# Mutations in a minibinder against a Thermotogae HMA domain-containing protein

The target is an HMA domain-containing protein from Thermotogae.

Target sequence: MPRVIRLFQIRNEISENDAEKIVARLRLLDGIVKAQADVASGVIEVEYENAIIDRYIIQEELSELGFDMLI

Starting binder sequence: SDEAFERLVEAFRAEFREFVEAYAGLGEPFQEAGYAILRDGYLELQKLAGSERDKEYLFRAFNEMLDEVERAFRAWLRREAAR

Predicted starting complex, target first:
Amino acid sequence: MPRVIRLFQIRNEISENDAEKIVARLRLLDGIVKAQADVASGVIEVEYENAIIDRYIIQEELSELGFDMLI
Amino acid sequence: SDEAFERLVEAFRAEFREFVEAYAGLGEPFQEAGYAILRDGYLELQKLAGSERDKEYLFRAFNEMLDEVERAFRAWLRREAAR
């Protein structure tokens, strides 16, 4: 199955605690292989199996946590 | 200016397209390298974005390039399956 990597960009500044919350939440989702968050840039890098989950579901999860996302 | 920023992004896209054309046949190493190049390029160009318009332009351009990597890799997978 193809694994894909996507970058997700948060508009607002995030803290280290925000980054930990984001990564913890994403790792609970089926299909997520790896997730990393960079506080300085607000970039979330996600590796996932596209047959199980897609980028729109990932973006919705991040929005539901309260983060303002570039689309 | 926004126009100068967009020219920088388009120059990056042109170079990236050459990378895809040259290396798409390598399979997983191509995919890994392509993602690394795009991640590093996004972070560097993001530092130069001066407006919301620049940030949106950059994000959309990089989504398109990520789609290009995915398409090229899927094409490689189909060729491998047909052998």
């Amino acid at each position: 199955m193809p694994r894909v990597i996507r970058l997700f960009q948060i508009r607002n500044e995030i803290s280290e605690n925000d980054a930990e919350k984001i990564v913890a939440r994403l790792r609970l989702l089926d299909g997520i292989v790896k997730a990393q968050a960079d506080v300085a840039s607000g970039v979330i890098e996600v590796e996932y199996e596209n047959a199980i989950i897609d980028r729109y579901i990932i973006q919705e999860e991040l929005s539901e946590l309260g983060f303002d996302m570039l689309i | 200016s926004d126009e100068a920023f967009e020219r920088l992004v388009e120059a990056f896209r042109a170079e990236f397209r050459e990378f895809v054309e040259a290396y798409a046949g390598l399979g997983e190493p191509f995919q890994e390298a392509g993602y690394a190049i795009l991640r590093d390029g996004y972070l560097e160009l993001q530092k130069l974005a001066g407006s919301e318009r620049d940030k949106e332009y950059l994000f959309r351009a990089f989504n398109e390039m990520l789609d290009e990597v995915e398409r090229a890799f899927r094409a490689w997978l189909r060729r491998e399956a047909a052998r």

All structures and binding outcomes described here are computed, not measured.

## Trial 1: F59Y and E70D

After F59Y and E70D, the binder is predicted to hold the target more tightly than the starting design does. Tyrosine keeps the ring's packing against target F8, Q9, L70 and I71 and adds a hydrogen bond to the backbone of target L7. The shorter D70 still touches target V4 but loses the salt bridge to target R6. The added bond may outweigh that loss, though neither mutation is tested alone. This variant becomes the working design.

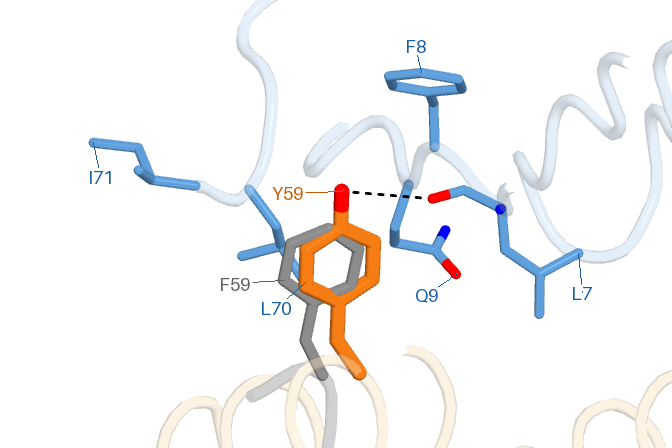
F59Y, with the old side chain in gray, the new one in orange, and target L7, F8, Q9, L70 and I71 in blue. In every panel, a dashed line is a polar contact in that particular model; the description keeps to bonds found in a majority of the models.

## Trial 2: Q46N and E56Y

The Q46N, E56Y variant is modelled to bind about as well as the working design. N46 stays against target S41 but gives up glutamine's hydrogen bonds to target Q9 and the S41 backbone. Binder Y56 trades a salt bridge with target R11 for packing on target L70. Gains and losses may cancel, and neither mutation is kept.

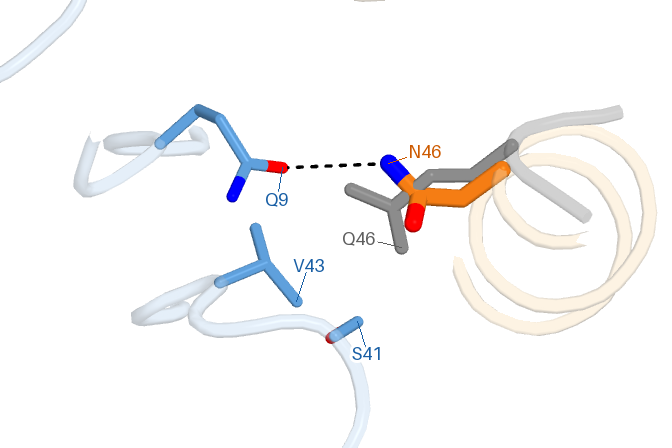
Q46N beside target Q9, S41 and V43.

## Trial 3: I37L and Q46N

If I37L and Q46N are applied, predicted binding stays roughly flat. Binder position 37 makes no lasting contact with either side chain. N46 here retains the hydrogen bond to target Q9 and lets go of target S41, which suggests that the S41 contact contributes little. The working design is unchanged.

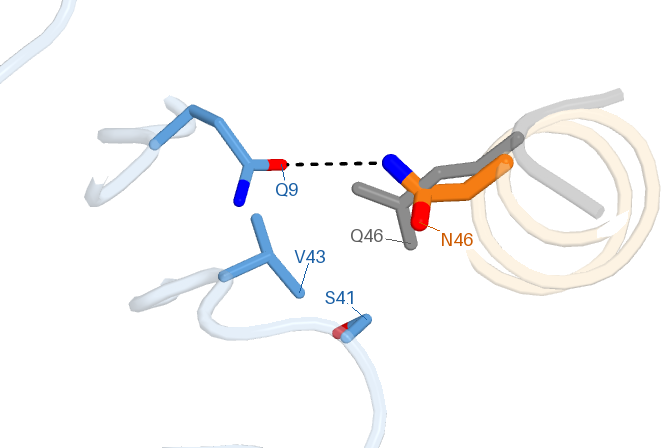
Q46N with target Q9, S41 and V43.

## Trial 4: Q46N and Y59H

Against the working design, Q46N with Y59H likely loses heavily on predicted binding. The variant cannot be placed reliably on the target, so its contacts are unknown. Since Q46N is tolerated in trials 2 and 3, suspicion falls on histidine, whose smaller, more polar ring may cover target F8, L70 and I71 poorly. Both mutations are dropped.

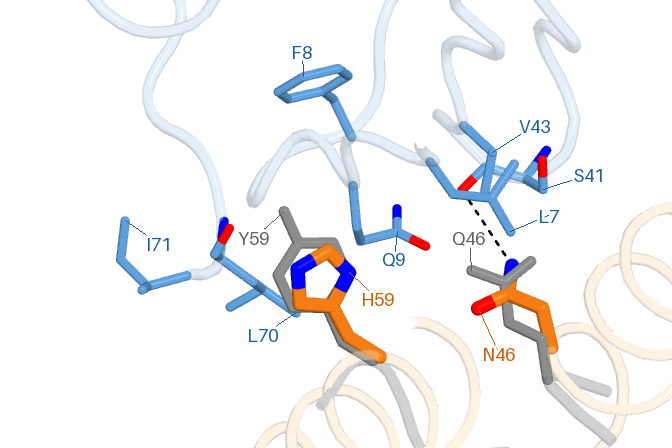
Y59H and Q46N among target L7, F8, Q9, S41, V43, L70 and I71.

## Trial 5: R39N and E52Q

If the binder undergoes R39N and E52Q, its complex is expected to form far less readily. In the working design, R39 pairs with target E45 and E52 with target R11. Neutral amides cannot form these salt bridges, a plausible reason for the decline, although no dependable model of the complex emerges. The pair is set aside.

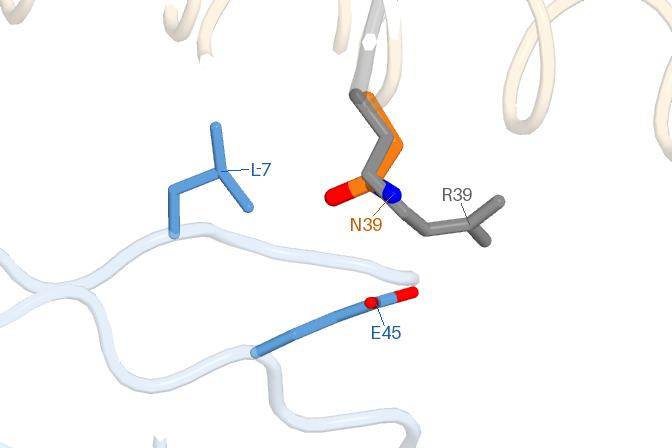
R39N near target L7 and E45.

## Trial 6: R39D and E52L

After R39D and E52L, the binder is predicted to hold the target far more loosely than the working design does. Its placement is again uncertain. Judging from the old contacts, aspartate would face the like charge of target E45, and leucine would offer target R11 no countercharge. Neither is retained.

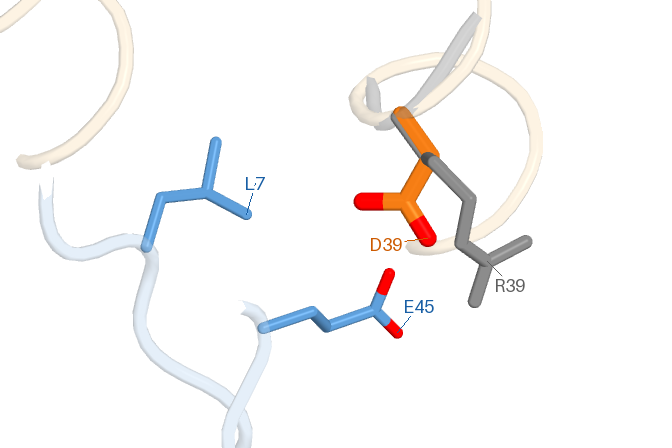
R39D, laid onto the earlier design's pose, near target L7 and E45.

## Trial 7: E56R and Y59Q

The E56R, Y59Q variant is computed to be a much worse binder than the working design. No trustworthy arrangement is found, but each mutation has a possible cost. Arginine puts a positive charge where binder E56 pairs with target R11, and glutamine removes the ring lying against target F8, L70 and I71. The working design stands.

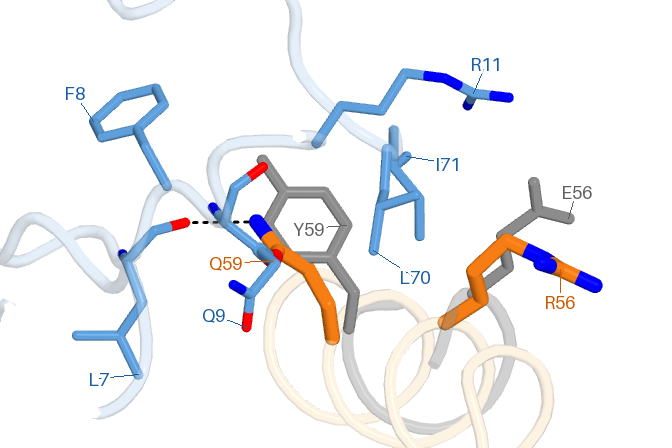
Y59Q and E56R with target L7, F8, Q9, R11, L70 and I71.

## Trial 8: Y35T and Q46L

If Y35T and Q46L are applied, predicted binding goes up. Threonine rests on target I5, as the tyrosine does. Leucine gives up glutamine's hydrogen bonds and only grazes target Q9 and S41. These contacts do not explain the gain, and it cannot be assigned to either mutation. Both enter the working design.

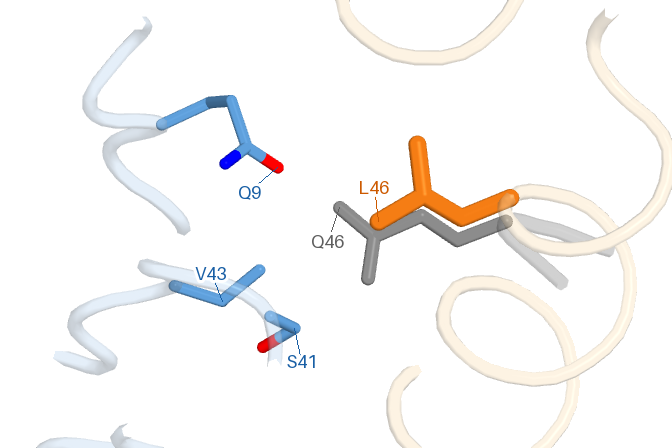
Q46L beside target Q9, S41 and V43.

## Trial 9: Y59T and N63S

Against the working design, Y59T with N63S is predicted to lose by a wide margin. Binder Y59 and N63 each hydrogen-bond to the backbone of target L7, and N63 also lies against target R6. The shorter replacements probably leave this surface poorly covered, though the modelled complex is too uncertain to show it. Neither is kept.

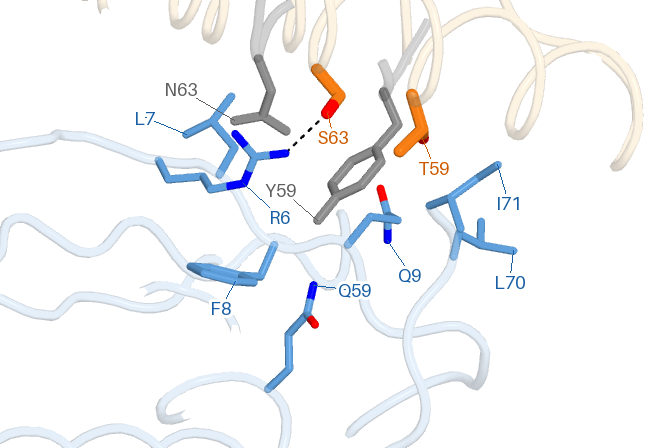
Y59T and N63S facing target R6, L7, F8, Q9, Q59, L70 and I71.

## Trial 10: T35N and E52N

With T35N and E52N, the complex is expected to form less readily. N35 preserves the contact with target I5, whereas N52 loses the salt bridge to target R11 and finds no other partner. Binder D67 also parts from target R6. Weaker charge pairing is a likely cause, and the mutations are discarded.

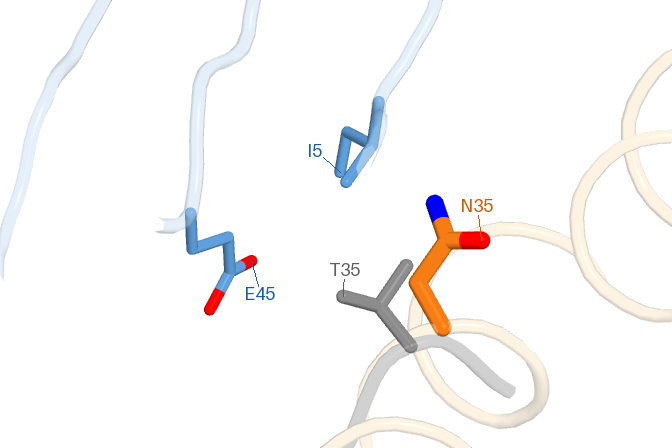
T35N near target I5 and E45.

## Trial 11: L66W and R74W

After L66W and R74W, the modelled binder holds on about as tightly as the working design. W66 keeps leucine's contacts with target R6 and L7 and adds a hydrogen bond to the backbone of target I5. W74 sits on target P2, as the arginine does. The extra bulk and bonding bring no evident net benefit, so the working design stays as it is.

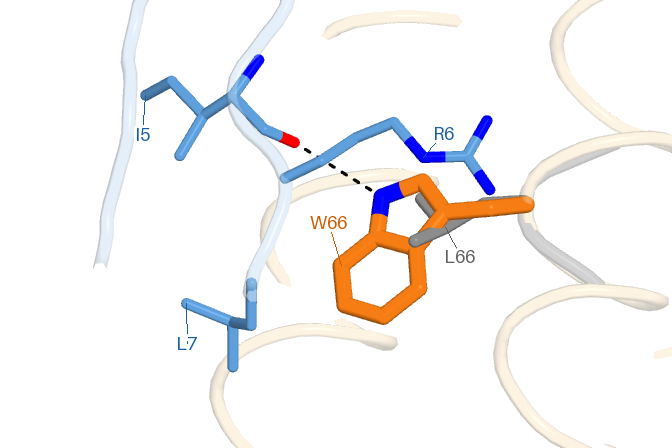
L66W, with the old binder laid onto the new pose, beside target I5, R6 and L7.

## Trial 12: R39K and E52N

The R39K, E52N variant is predicted to be a worse binder than the working design. Lysine maintains the salt bridge to target E45 and adds a hydrogen bond to target Q36. Target R11, however, loses its pairing with binder positions 52 and 56. As in trial 10, this points toward E52N without isolating it. Neither mutation is carried forward.

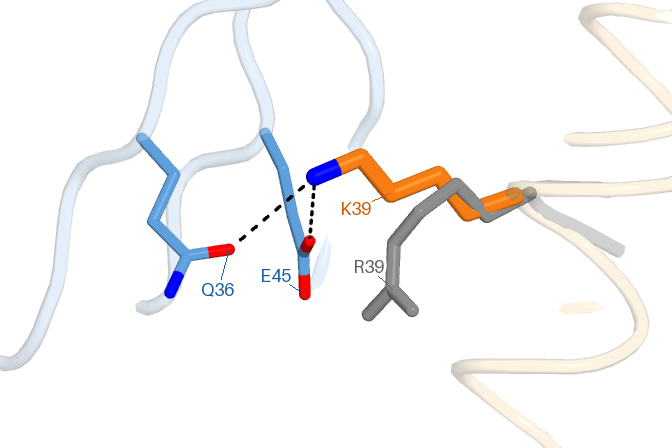
R39K with target Q36 and E45.

## Trial 13: Y42Q and D70F

If Y42Q and D70F are applied, computed binding goes down. Binder Y42 lies across target L7 and V43 and hydrogen-bonds to target Q9, while glutamine keeps only the L7 contact. F70 touches target V4 just as aspartate does. The missing tyrosine may therefore be the larger cost, though an acid near target R6 also disappears. The pair is dropped.

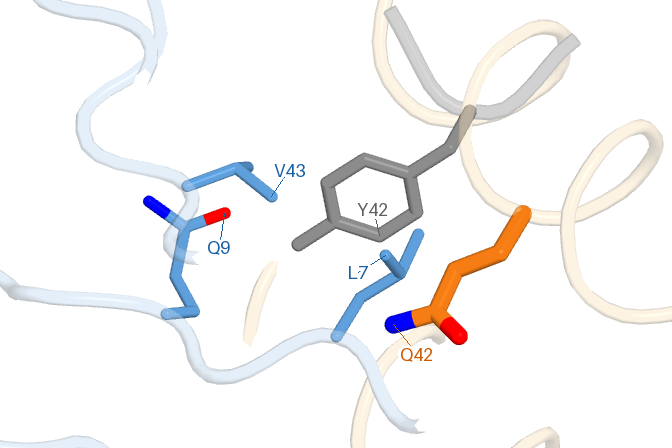
Y42Q against target L7, Q9 and V43.

## Trial 14: T35Y and L66F

Against the working design, T35Y with L66F likely wins on predicted binding, and by a large margin. The restored Y35 reaches target V4 as well as I5. F66 keeps leucine's partners, target R6 and L7, and its flat ring may fit them more closely. Nearby, binder D70 forms a salt bridge with target R6 and binder N63 moves onto target R55.

Binder Y59 loses its hydrogen bond to target L7, so that bond appears dispensable. The two mutations' shares of the gain are unresolved, and both join the working design.

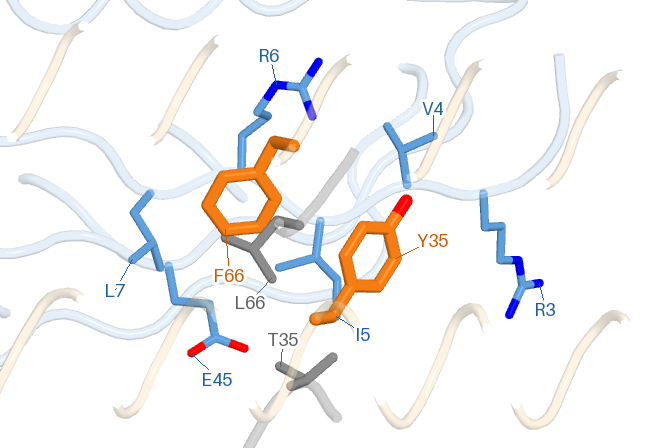
L66F and T35Y along target R3, V4, I5, R6, L7 and E45.

## Trial 15: N63Y and F66D

If the binder undergoes N63Y and F66D, its complex is expected to form far less readily. D66 makes salt bridges with target R6 and R55, and Y63 leaves R55 for target I71. The whole binder shifts, however, pulling its Q31 from the backbone of target R3 and its Y35 from target I5. The new charge pairs apparently cannot make up for the lost packing and fit. Neither mutation is kept.

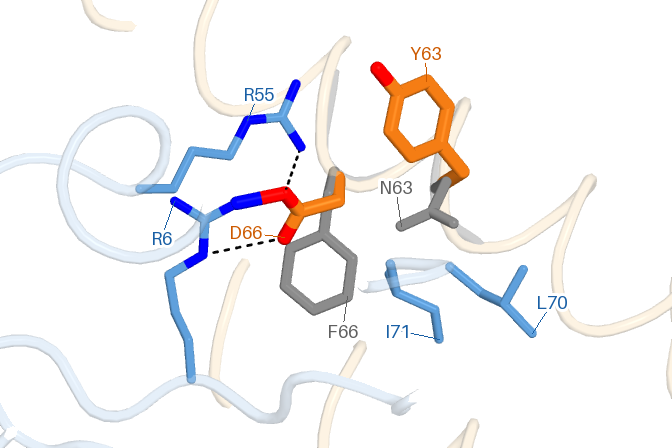
F66D and N63Y, with the old binder laid onto the new pose, near target R6, R55, L70 and I71.

## Trial 16: R60L and N63Y

After R60L and N63Y, the binder is predicted to hold on more loosely than the working design. L60 touches target I71 but lacks arginine's hydrogen bond to its backbone. Y63 gains hydrogen bonds to target R55 and Y56, while binder L43 leaves target V43. Either the lost backbone bond or the bulk at position 63 could be responsible. The working design remains in place.

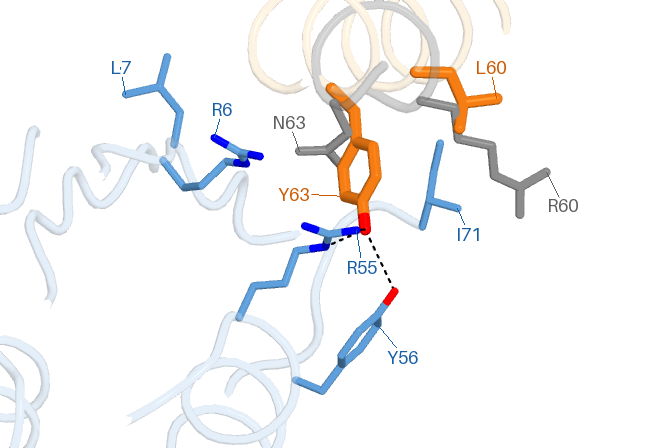
N63Y and R60L among target R6, L7, R55, Y56 and I71.

## Trial 17: L46D and F66W

The L46D, F66W variant is modelled as a worse binder than the working design. D46 loses even leucine's light touch on the target. W66 stays on target R6 and L7 and again bonds to the I5 backbone, but binder Y42 and L43 both slip off target V43. A charge near that nonpolar patch, or the larger ring, may disturb the fit. Both are set aside.

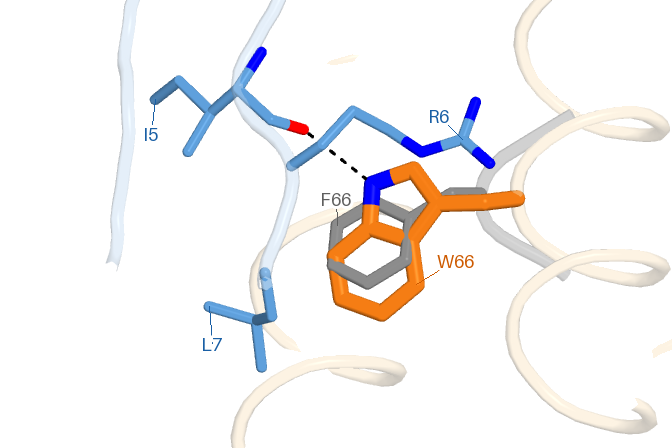
F66W beside target I5, R6 and L7.

## Trial 18: R60V and D70I

If R60V and D70I are applied, predicted binding goes down. Valine loses the hydrogen bond to the backbone of target I71 and makes no lasting contact. Isoleucine exchanges the salt bridge with target R6 for packing on target V4. The polar contacts seem worth more than the packing that replaces them, and neither mutation is retained.

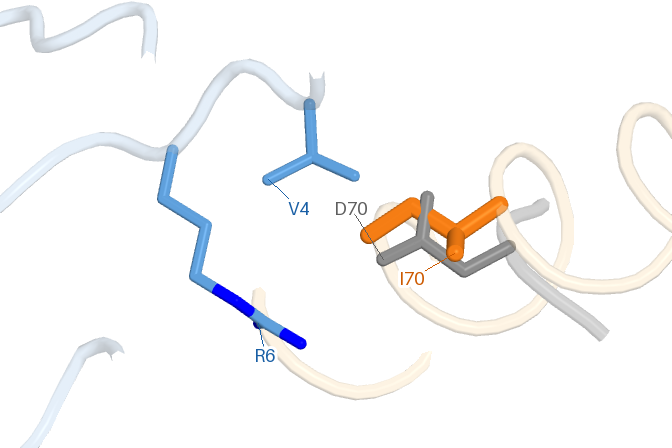
D70I near target V4 and R6.

## The final design and what the target favors

The best design by prediction is that of trial 14, which far outranks the start. It carries Q46L, F59Y, L66F and E70D, with position 35 back at tyrosine.

Final sequence: SDEAFERLVEAFRAEFREFVEAYAGLGEPFQEAGYAILRDGYLELLKLAGSERDKEYLYRAFNEMFDEVDRAFRAWLRREAAR

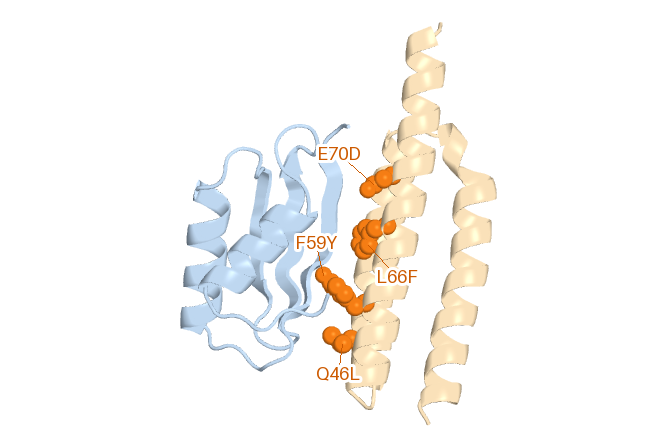
The final complex, with the target in pale blue, the binder in pale orange and the side chains that differ from the start as orange spheres.

The predictions favor a binder whose second and third helices lay aromatic side chains over the target's strands. Binder Y35 covers target V4 and I5, Y42 covers target L7, Q9 and V43, and F66 covers target R6 and L7. Binder Y59 spans target F8 and Q9 and the loop residues L70 and I71. Position 35 also accepts threonine, and position 46 accepts leucine, apparently needing no hydrogen bond.

Around this packing, the predictions favor complementary charges: a basic residue at binder position 39 for target E45, acids at 52 and 56 for target R11, and acids at 67 and 70 for target R6. The acid at 52 looks harder to spare than the one at 56. Binder Q31 and R60 supply hydrogen bonds to the target backbone at R3 and I71.

The predictions disfavor smaller polar side chains at binder positions 42 and 59, loss of the charge at 39 or 52, aliphatic residues at 60, tyrosine at 63, and aspartate at 46 or 66. Tryptophan at 66 shows no advantage despite its added hydrogen bond. Because every trial changes two residues, each of these preferences is an inference from paired mutations.